Q: The target is elongation factor Tu, with this sequence: MDKPFLMPIEDVFSISGRGTVVTGRVERGIVKVGEELEIIGIRPTTKTTCTGVEMFRKLLDQGQAGDNIGALLRGVDREGVERGQVLAKPGTVKPHKKFVAEAYILTKDEGGRHTPFFTNYRPQFYFRTTDVTGIVSLPEGTEMVMPGDNITVDVELIVPIAMEEKLRFAIREGGRRSMSS

The starting design is a 94-residue minibinder: DLDEAFVEELDGLEFDAERLRKFRRRRRRRGLMYAIKETLLDFLESEGDDEVDGLFSFIVFVVSFFRDRGLDRQLRRFREVVREANEEYERRRQ

Where do the two meet?

A: Every structure and binding outcome discussed here is computed rather than measured. The binder's fourth and fifth helices lie across the target's strands. Binder F56 rests on a patch formed by target V21, G52 to E54 and G70 to L72, while binder L55, I59, V63, F78 and V82 cover target F13 and I15. Nearby, the target presents acidic E10, D11 and E54, and a loop carrying R57, K58 and L59. Each trial is compared with the reference, meaning the best design so far.

Q: What's L55Q+I59Y likely to do to binding?

A: Likely diminish it. In the reference, binder L55 sits against target I15, and binder I59 against target F13 and I15. The mutant cannot be placed reliably, so its contacts are unknown. A polar glutamine and a bulky tyrosine may suit this greasy surface poorly, but neither can be blamed alone.

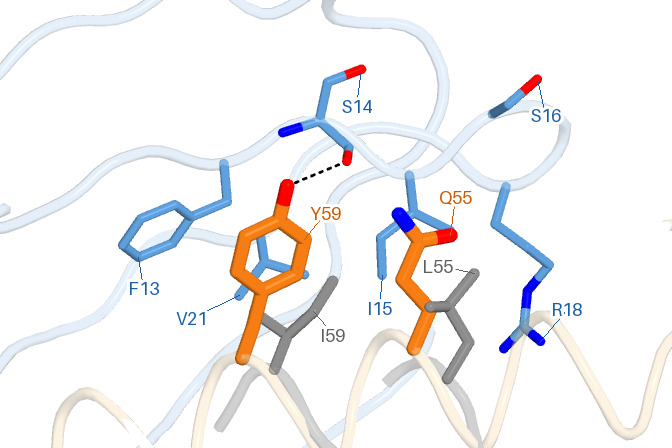
Binder L55Q+I59Y near target F13, I15 and V21, with old side chains gray, new ones orange and target residues blue. The close-ups each come from a single predicted structure, whose polar contacts are dashed; only those that persist from model to model count as bonds in the text.

Q: Does L44A+R79F give better affinity than the reference has?

A: No, much poorer predicted affinity. Binder L44 makes a backbone hydrogen bond with target R18, and binder R79 pairs with target D11 while leaning on target F13. No dependable arrangement emerges for the mutant. Phenylalanine cannot keep the salt bridge, and alanine might loosen the binder's third helix, though their effects aren't separated.

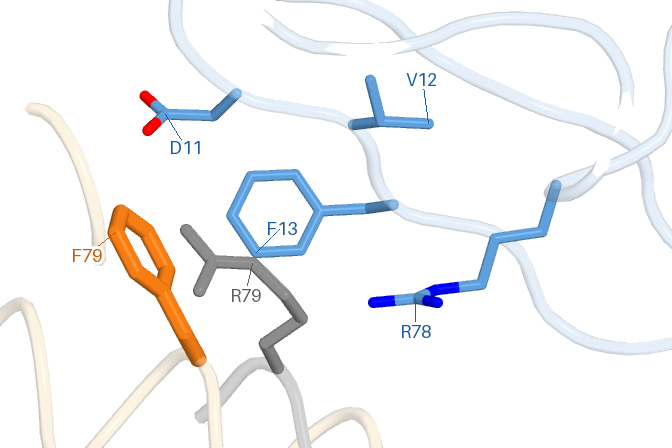
Binder R79F beside target D11, V12 and F13.

Q: How does S57N+S64G compare with the reference?

A: It probably matches it, and isn't kept. Asparagine preserves the hydrogen bond from binder position 57 to target E54 and adds some packing there. Glycine at 64 gives up most of the serine's contact with target F56. These changes may be individually minor or may cancel.

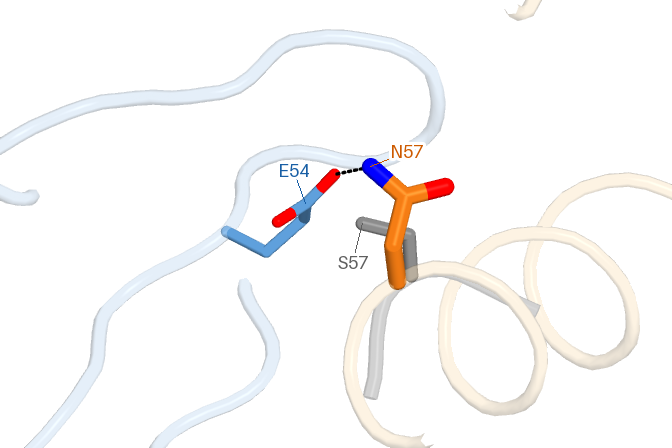
Binder S57N beside target E54.

Q: What's S64R likely to do to binding?

A: Likely enhance it, so this becomes the reference. Binder position 64 trades contact with target F56 for target N68. Elsewhere, binder D53, V60 and V63 gain contacts with target L59, G70 and D11 respectively, although binder R79 loses its salt bridge to target D11. The longer side chain may help the fourth helix settle against the strands.

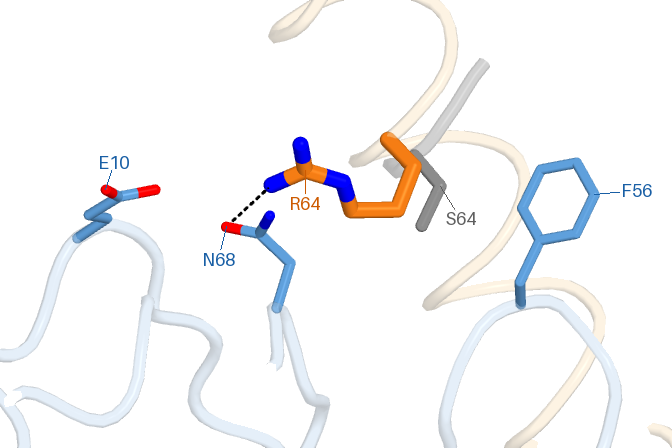
Binder S64R with target E10, F56 and N68.

Q: Does L75F+F78A improve affinity over the reference?

A: No, predicted affinity is poorer. Binder L75 only grazes target D11 and F13, and phenylalanine there engages both. Binder F61 also gains contact with target R57. However, alanine at 78 no longer reaches target F13. Moving the ring along the fifth helix may fail to replace the packing lost at 78.

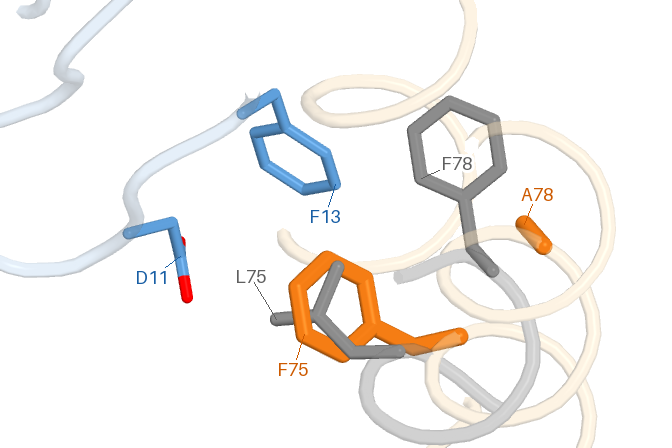
Binder L75F+F78A beside target D11 and F13.

Q: Evaluate V60Y against the reference.

A: It probably performs about equally, so valine stays. Binder V60 touches target E54 and G70. Tyrosine keeps those, reaches target T23 and I69, and hydrogen-bonds to the backbone of target N68 and I69. Meanwhile, binder V63 loses target D11 and T23, so the ring may simply gain ground at its neighbor's expense.

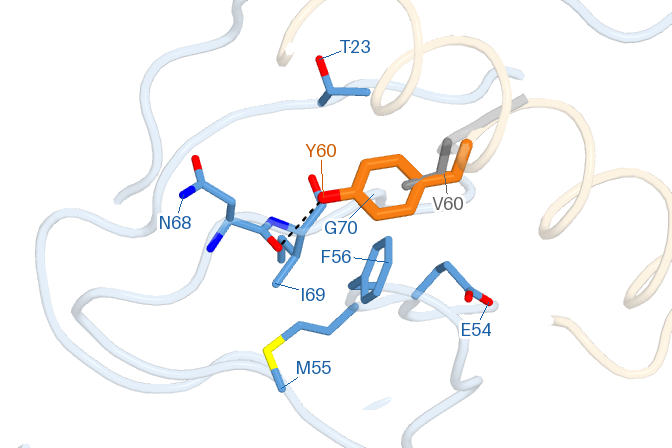
Binder V60Y among target T23, E54, N68, I69 and G70.

Q: What's V52L+R67K likely to do to binding?

A: Likely enhance it, and both mutations enter the reference. Leucine at binder 52 keeps target R18 and extends to target L72. Binder R67 pairs with target D11 in the outgoing reference, whereas lysine bridges both E10 and D11; either sits near the like-charged target R83. Binder R79 regains its bridge to target D11, which binder V63 stops touching. Added hydrophobic contact, better charge pairing or both could account for the gain.

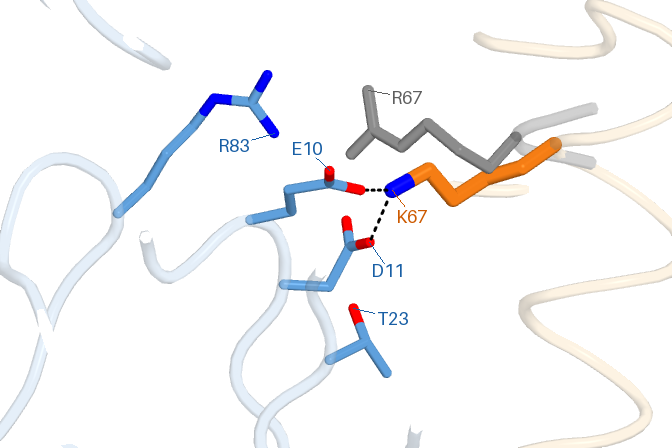
Binder R67K with target E10, D11, T23 and R83.

Q: Does F56Y give the binder better affinity than the reference has?

A: No, far poorer predicted affinity. Binder F56 lies across target V21, G52 to E54, L59 and G70 to L72. Tyrosine hydrogen-bonds to the backbone of target G19 but keeps only V21 and L72 from that patch. Binder L52 and D53 also lose target L72 and L59 respectively. The hydroxyl probably needs a polar partner, drawing the ring out of its snug seat.

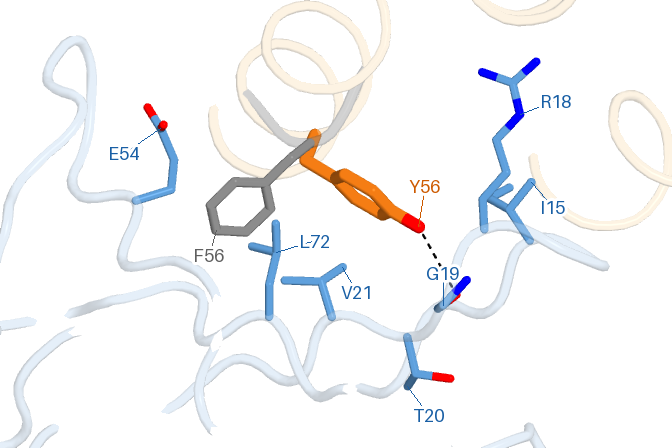
Binder F56Y with target G19, V21, E54 and L72.

Q: How does R64L fare against the reference?

A: It probably underperforms. Leucine retains the arginine's contact with target N68 and adds target M55 and F56, while binder D53 loses target L59. Despite the wider packing, a long, charged side chain may be a better match for this spot near acidic target E54.

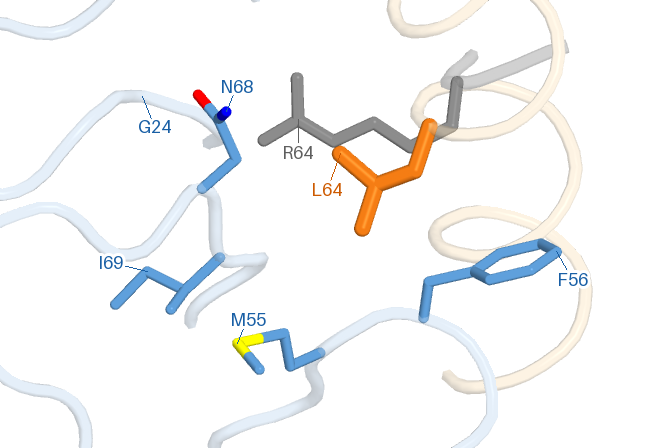
Binder R64L near target M55, F56 and N68.

Q: What's E9L+K67E likely to do to binding?

A: Likely weaken it. Binder E9, in the first helix, forms a salt bridge with target R57, which leucine can only touch. Glutamate at binder 67 gives up the bridges to target E10 and D11 and puts a negative charge near E10. Both mutations remove charge pairing, so either could contribute.

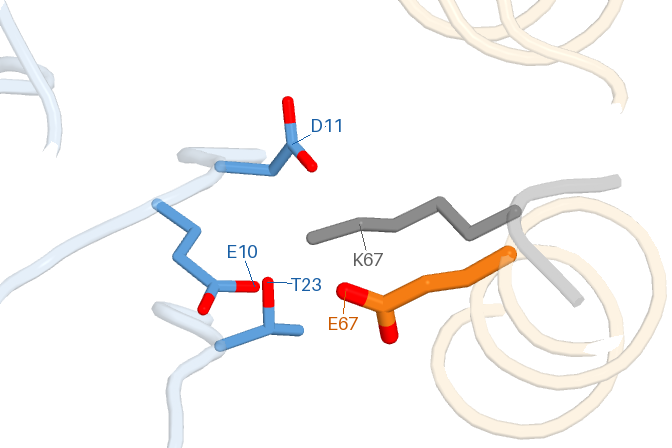
Binder K67E near target E10, D11 and T23.

Q: Does K67M bring better affinity than the reference has?

A: No, the expected affinity is much poorer. Methionine merely brushes target E10 and D11, where lysine forms salt bridges. Since the two side chains are similarly long and flexible, this trial points to the positive charge as what matters.

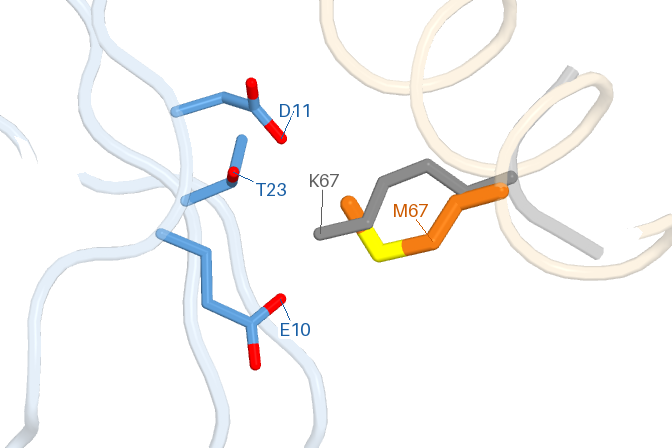
Binder K67M near target E10, D11 and T23.

Q: Evaluate how V60K affects the binder.

A: It probably falls far below the reference. Binder V60 sits against target E54 and G70, and the lysine mutant has no trustworthy placement to inspect. Tyrosine is tolerated here, so size alone is an unlikely cause. Burying a charge may be too costly, even with target E54 nearby.

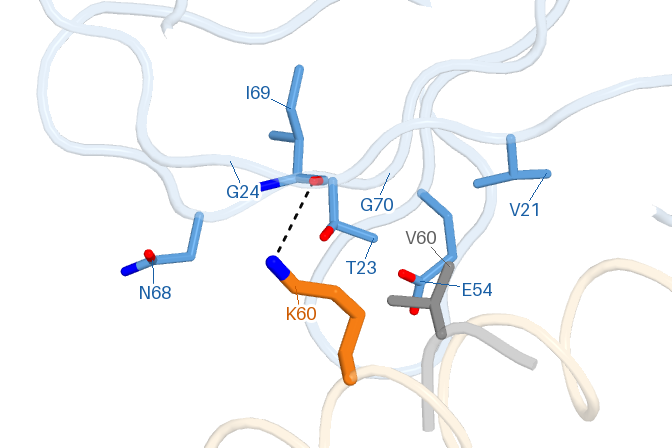
Binder V60K among target V21, T23, E54 and G70.

Q: What's V63A likely to do to binding?

A: Likely nothing much, and the reference stands. Binder V63 touches target F13 and T23, while alanine keeps only F13. The contact with target T23 therefore seems dispensable.

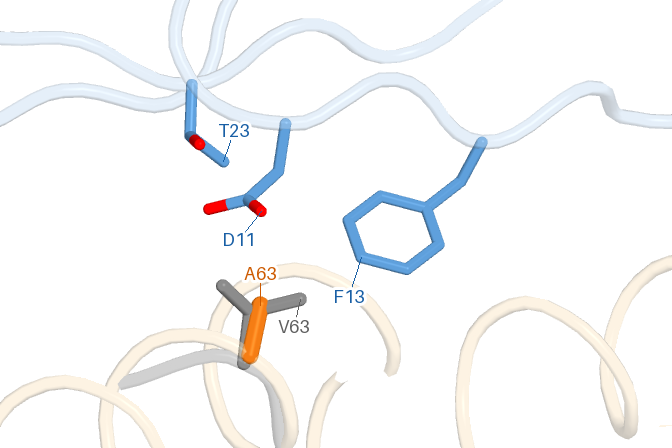
Binder V63A beside target D11, F13 and T23.

Q: Does F78L improve on the reference's affinity?

A: No, predicted affinity is about equal, so it isn't adopted. Leucine meets target F13 as phenylalanine does, and binder E9 gains a backbone hydrogen bond with target R57. An aromatic ring appears unnecessary at binder 78 when another hydrophobic side chain can reach.

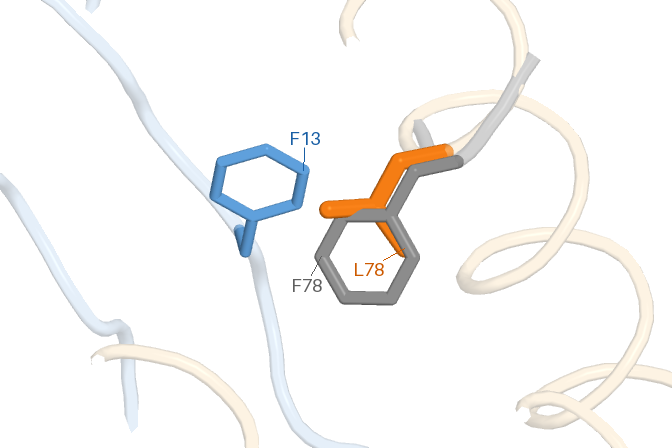
Binder F78L beside target F13.

Q: How does S57L compare with the reference?

A: It probably outperforms the reference, and replaces it. By now, binder S57 has only glancing contact with target E54 and L59. Leucine nestles against both, and against target K58. Binder R64 gains a salt bridge to target E54 and a hydrogen bond to the backbone of target N68, and binder V63 regains target D11. Leucine plausibly fills a gap beside the loop and steadies the helix.

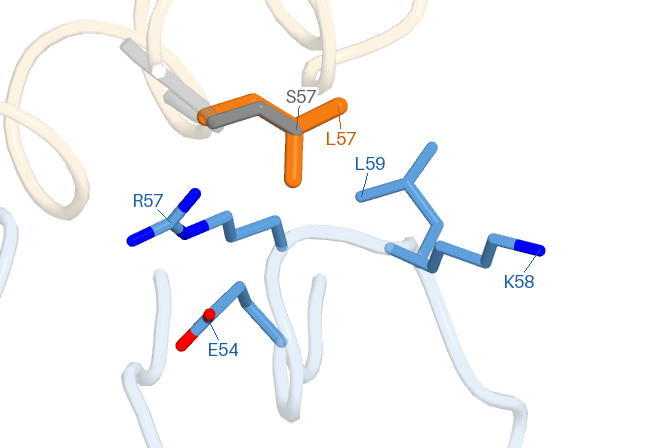
Binder S57L with target E54, R57, K58 and L59.

Q: What's K67Y+F78M likely to do to binding?

A: Likely diminish it greatly. Methionine at binder 78 still contacts target F13, but tyrosine at 67 loses the bridges to target E10 and D11 and hardly reaches E10. Given K67M, the missing charge is the likelier cause, although this trial doesn't isolate it.

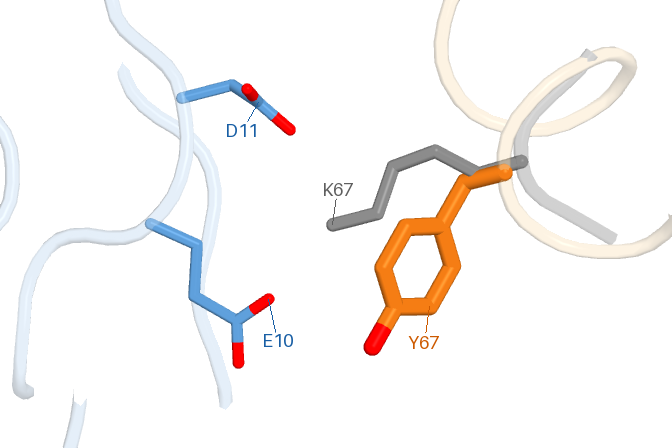
Binder K67Y near target E10 and D11.

Q: Does F56I give the binder better affinity than the reference has?

A: No, poorer modelled affinity. Isoleucine holds on to target V21, G52, E54, G70 and L72 but loses V53, L59 and A71. Binder D53 also leaves target L59 and sits near the like-charged target E54. Being hydrophobic seems insufficient here, since a smaller, branched side chain covers less of the patch than a flat ring.

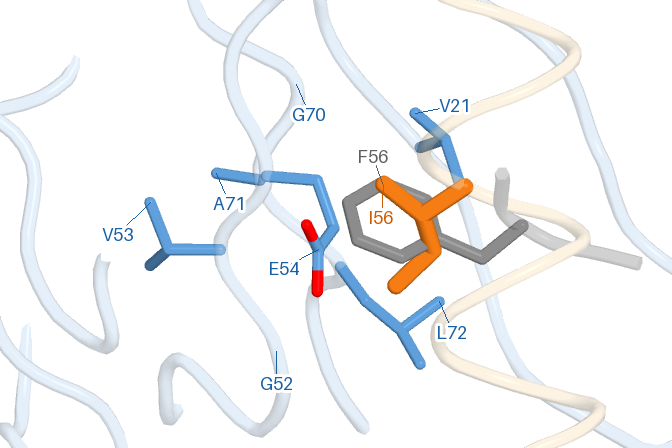
Binder F56I over target V21, G52 to E54 and G70 to L72.

Q: Evaluate G48S against the reference.

A: It probably matches the reference, which stays unchanged. Position 48 lies in a binder loop, and neither glycine nor serine makes lasting contact with the target.

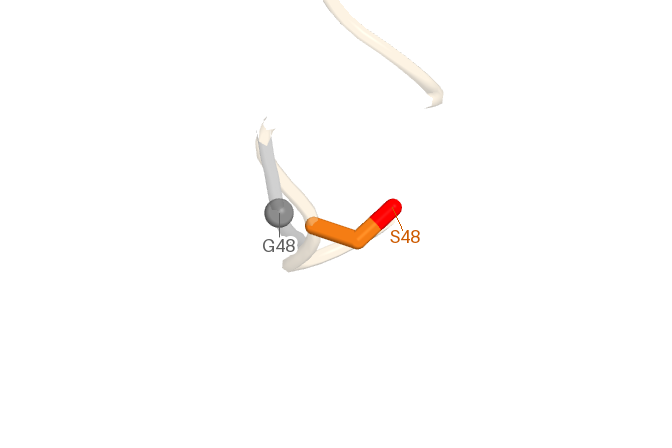
Binder G48S, with no target residue close enough to be drawn.

Q: Which design comes out best overall?

A: The one carrying V52L+S57L+S64R+R67K. It is predicted to bind far better than the starting design, and its interface is modelled with confidence. Its sequence is: DLDEAFVEELDGLEFDAERLRKFRRRRRRRGLMYAIKETLLDFLESEGDDELDGLFLFIVFVVRFFKDRGLDRQLRRFREVVREANEEYERRRQ

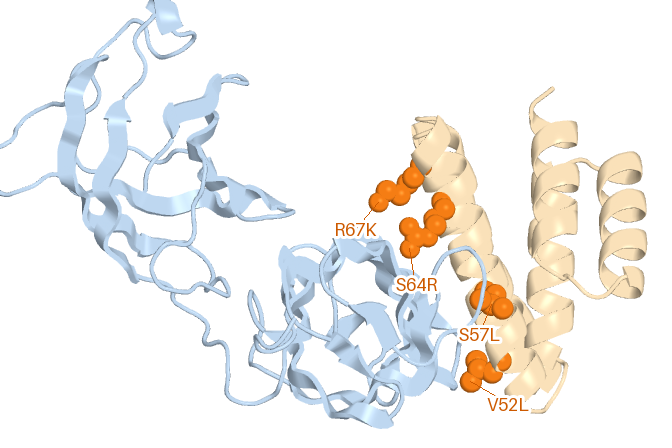
The whole final complex, with the target pale blue, the binder pale orange and the side chains changed by V52L+S57L+S64R+R67K as orange spheres.

Q: What does this target want from a binder?

A: The predictions favor a hydrophobic face on the fourth helix, centered on phenylalanine at binder 56. Around it, they favor leucine at 57 against the target's K58 and L59, and an uncharged residue at 60. Leucine at 52 reaches target L72, though its benefit is seen only together with R67K. Binder L55, I59, F78 and V82 cover target F13 and I15, with leucine serving about as well at 78.

At the edges, the predictions favor complementary charge: lysine at binder 67 for target E10 and D11, and arginine at 64 for target E54 and the backbone around N68. The best design also pairs binder R79 with target D11 and binder E9 with target R57, though neither is changed alone. Binder positions 48 and 63 tolerate the small substitutions tried.

They disfavor adding a hydroxyl or losing the ring at binder 56, placing lysine at 60 or leucine at 64, and removing the positive charge at 67. Extra contacts alone don't ensure better predicted binding, especially when neighboring residues lose theirs.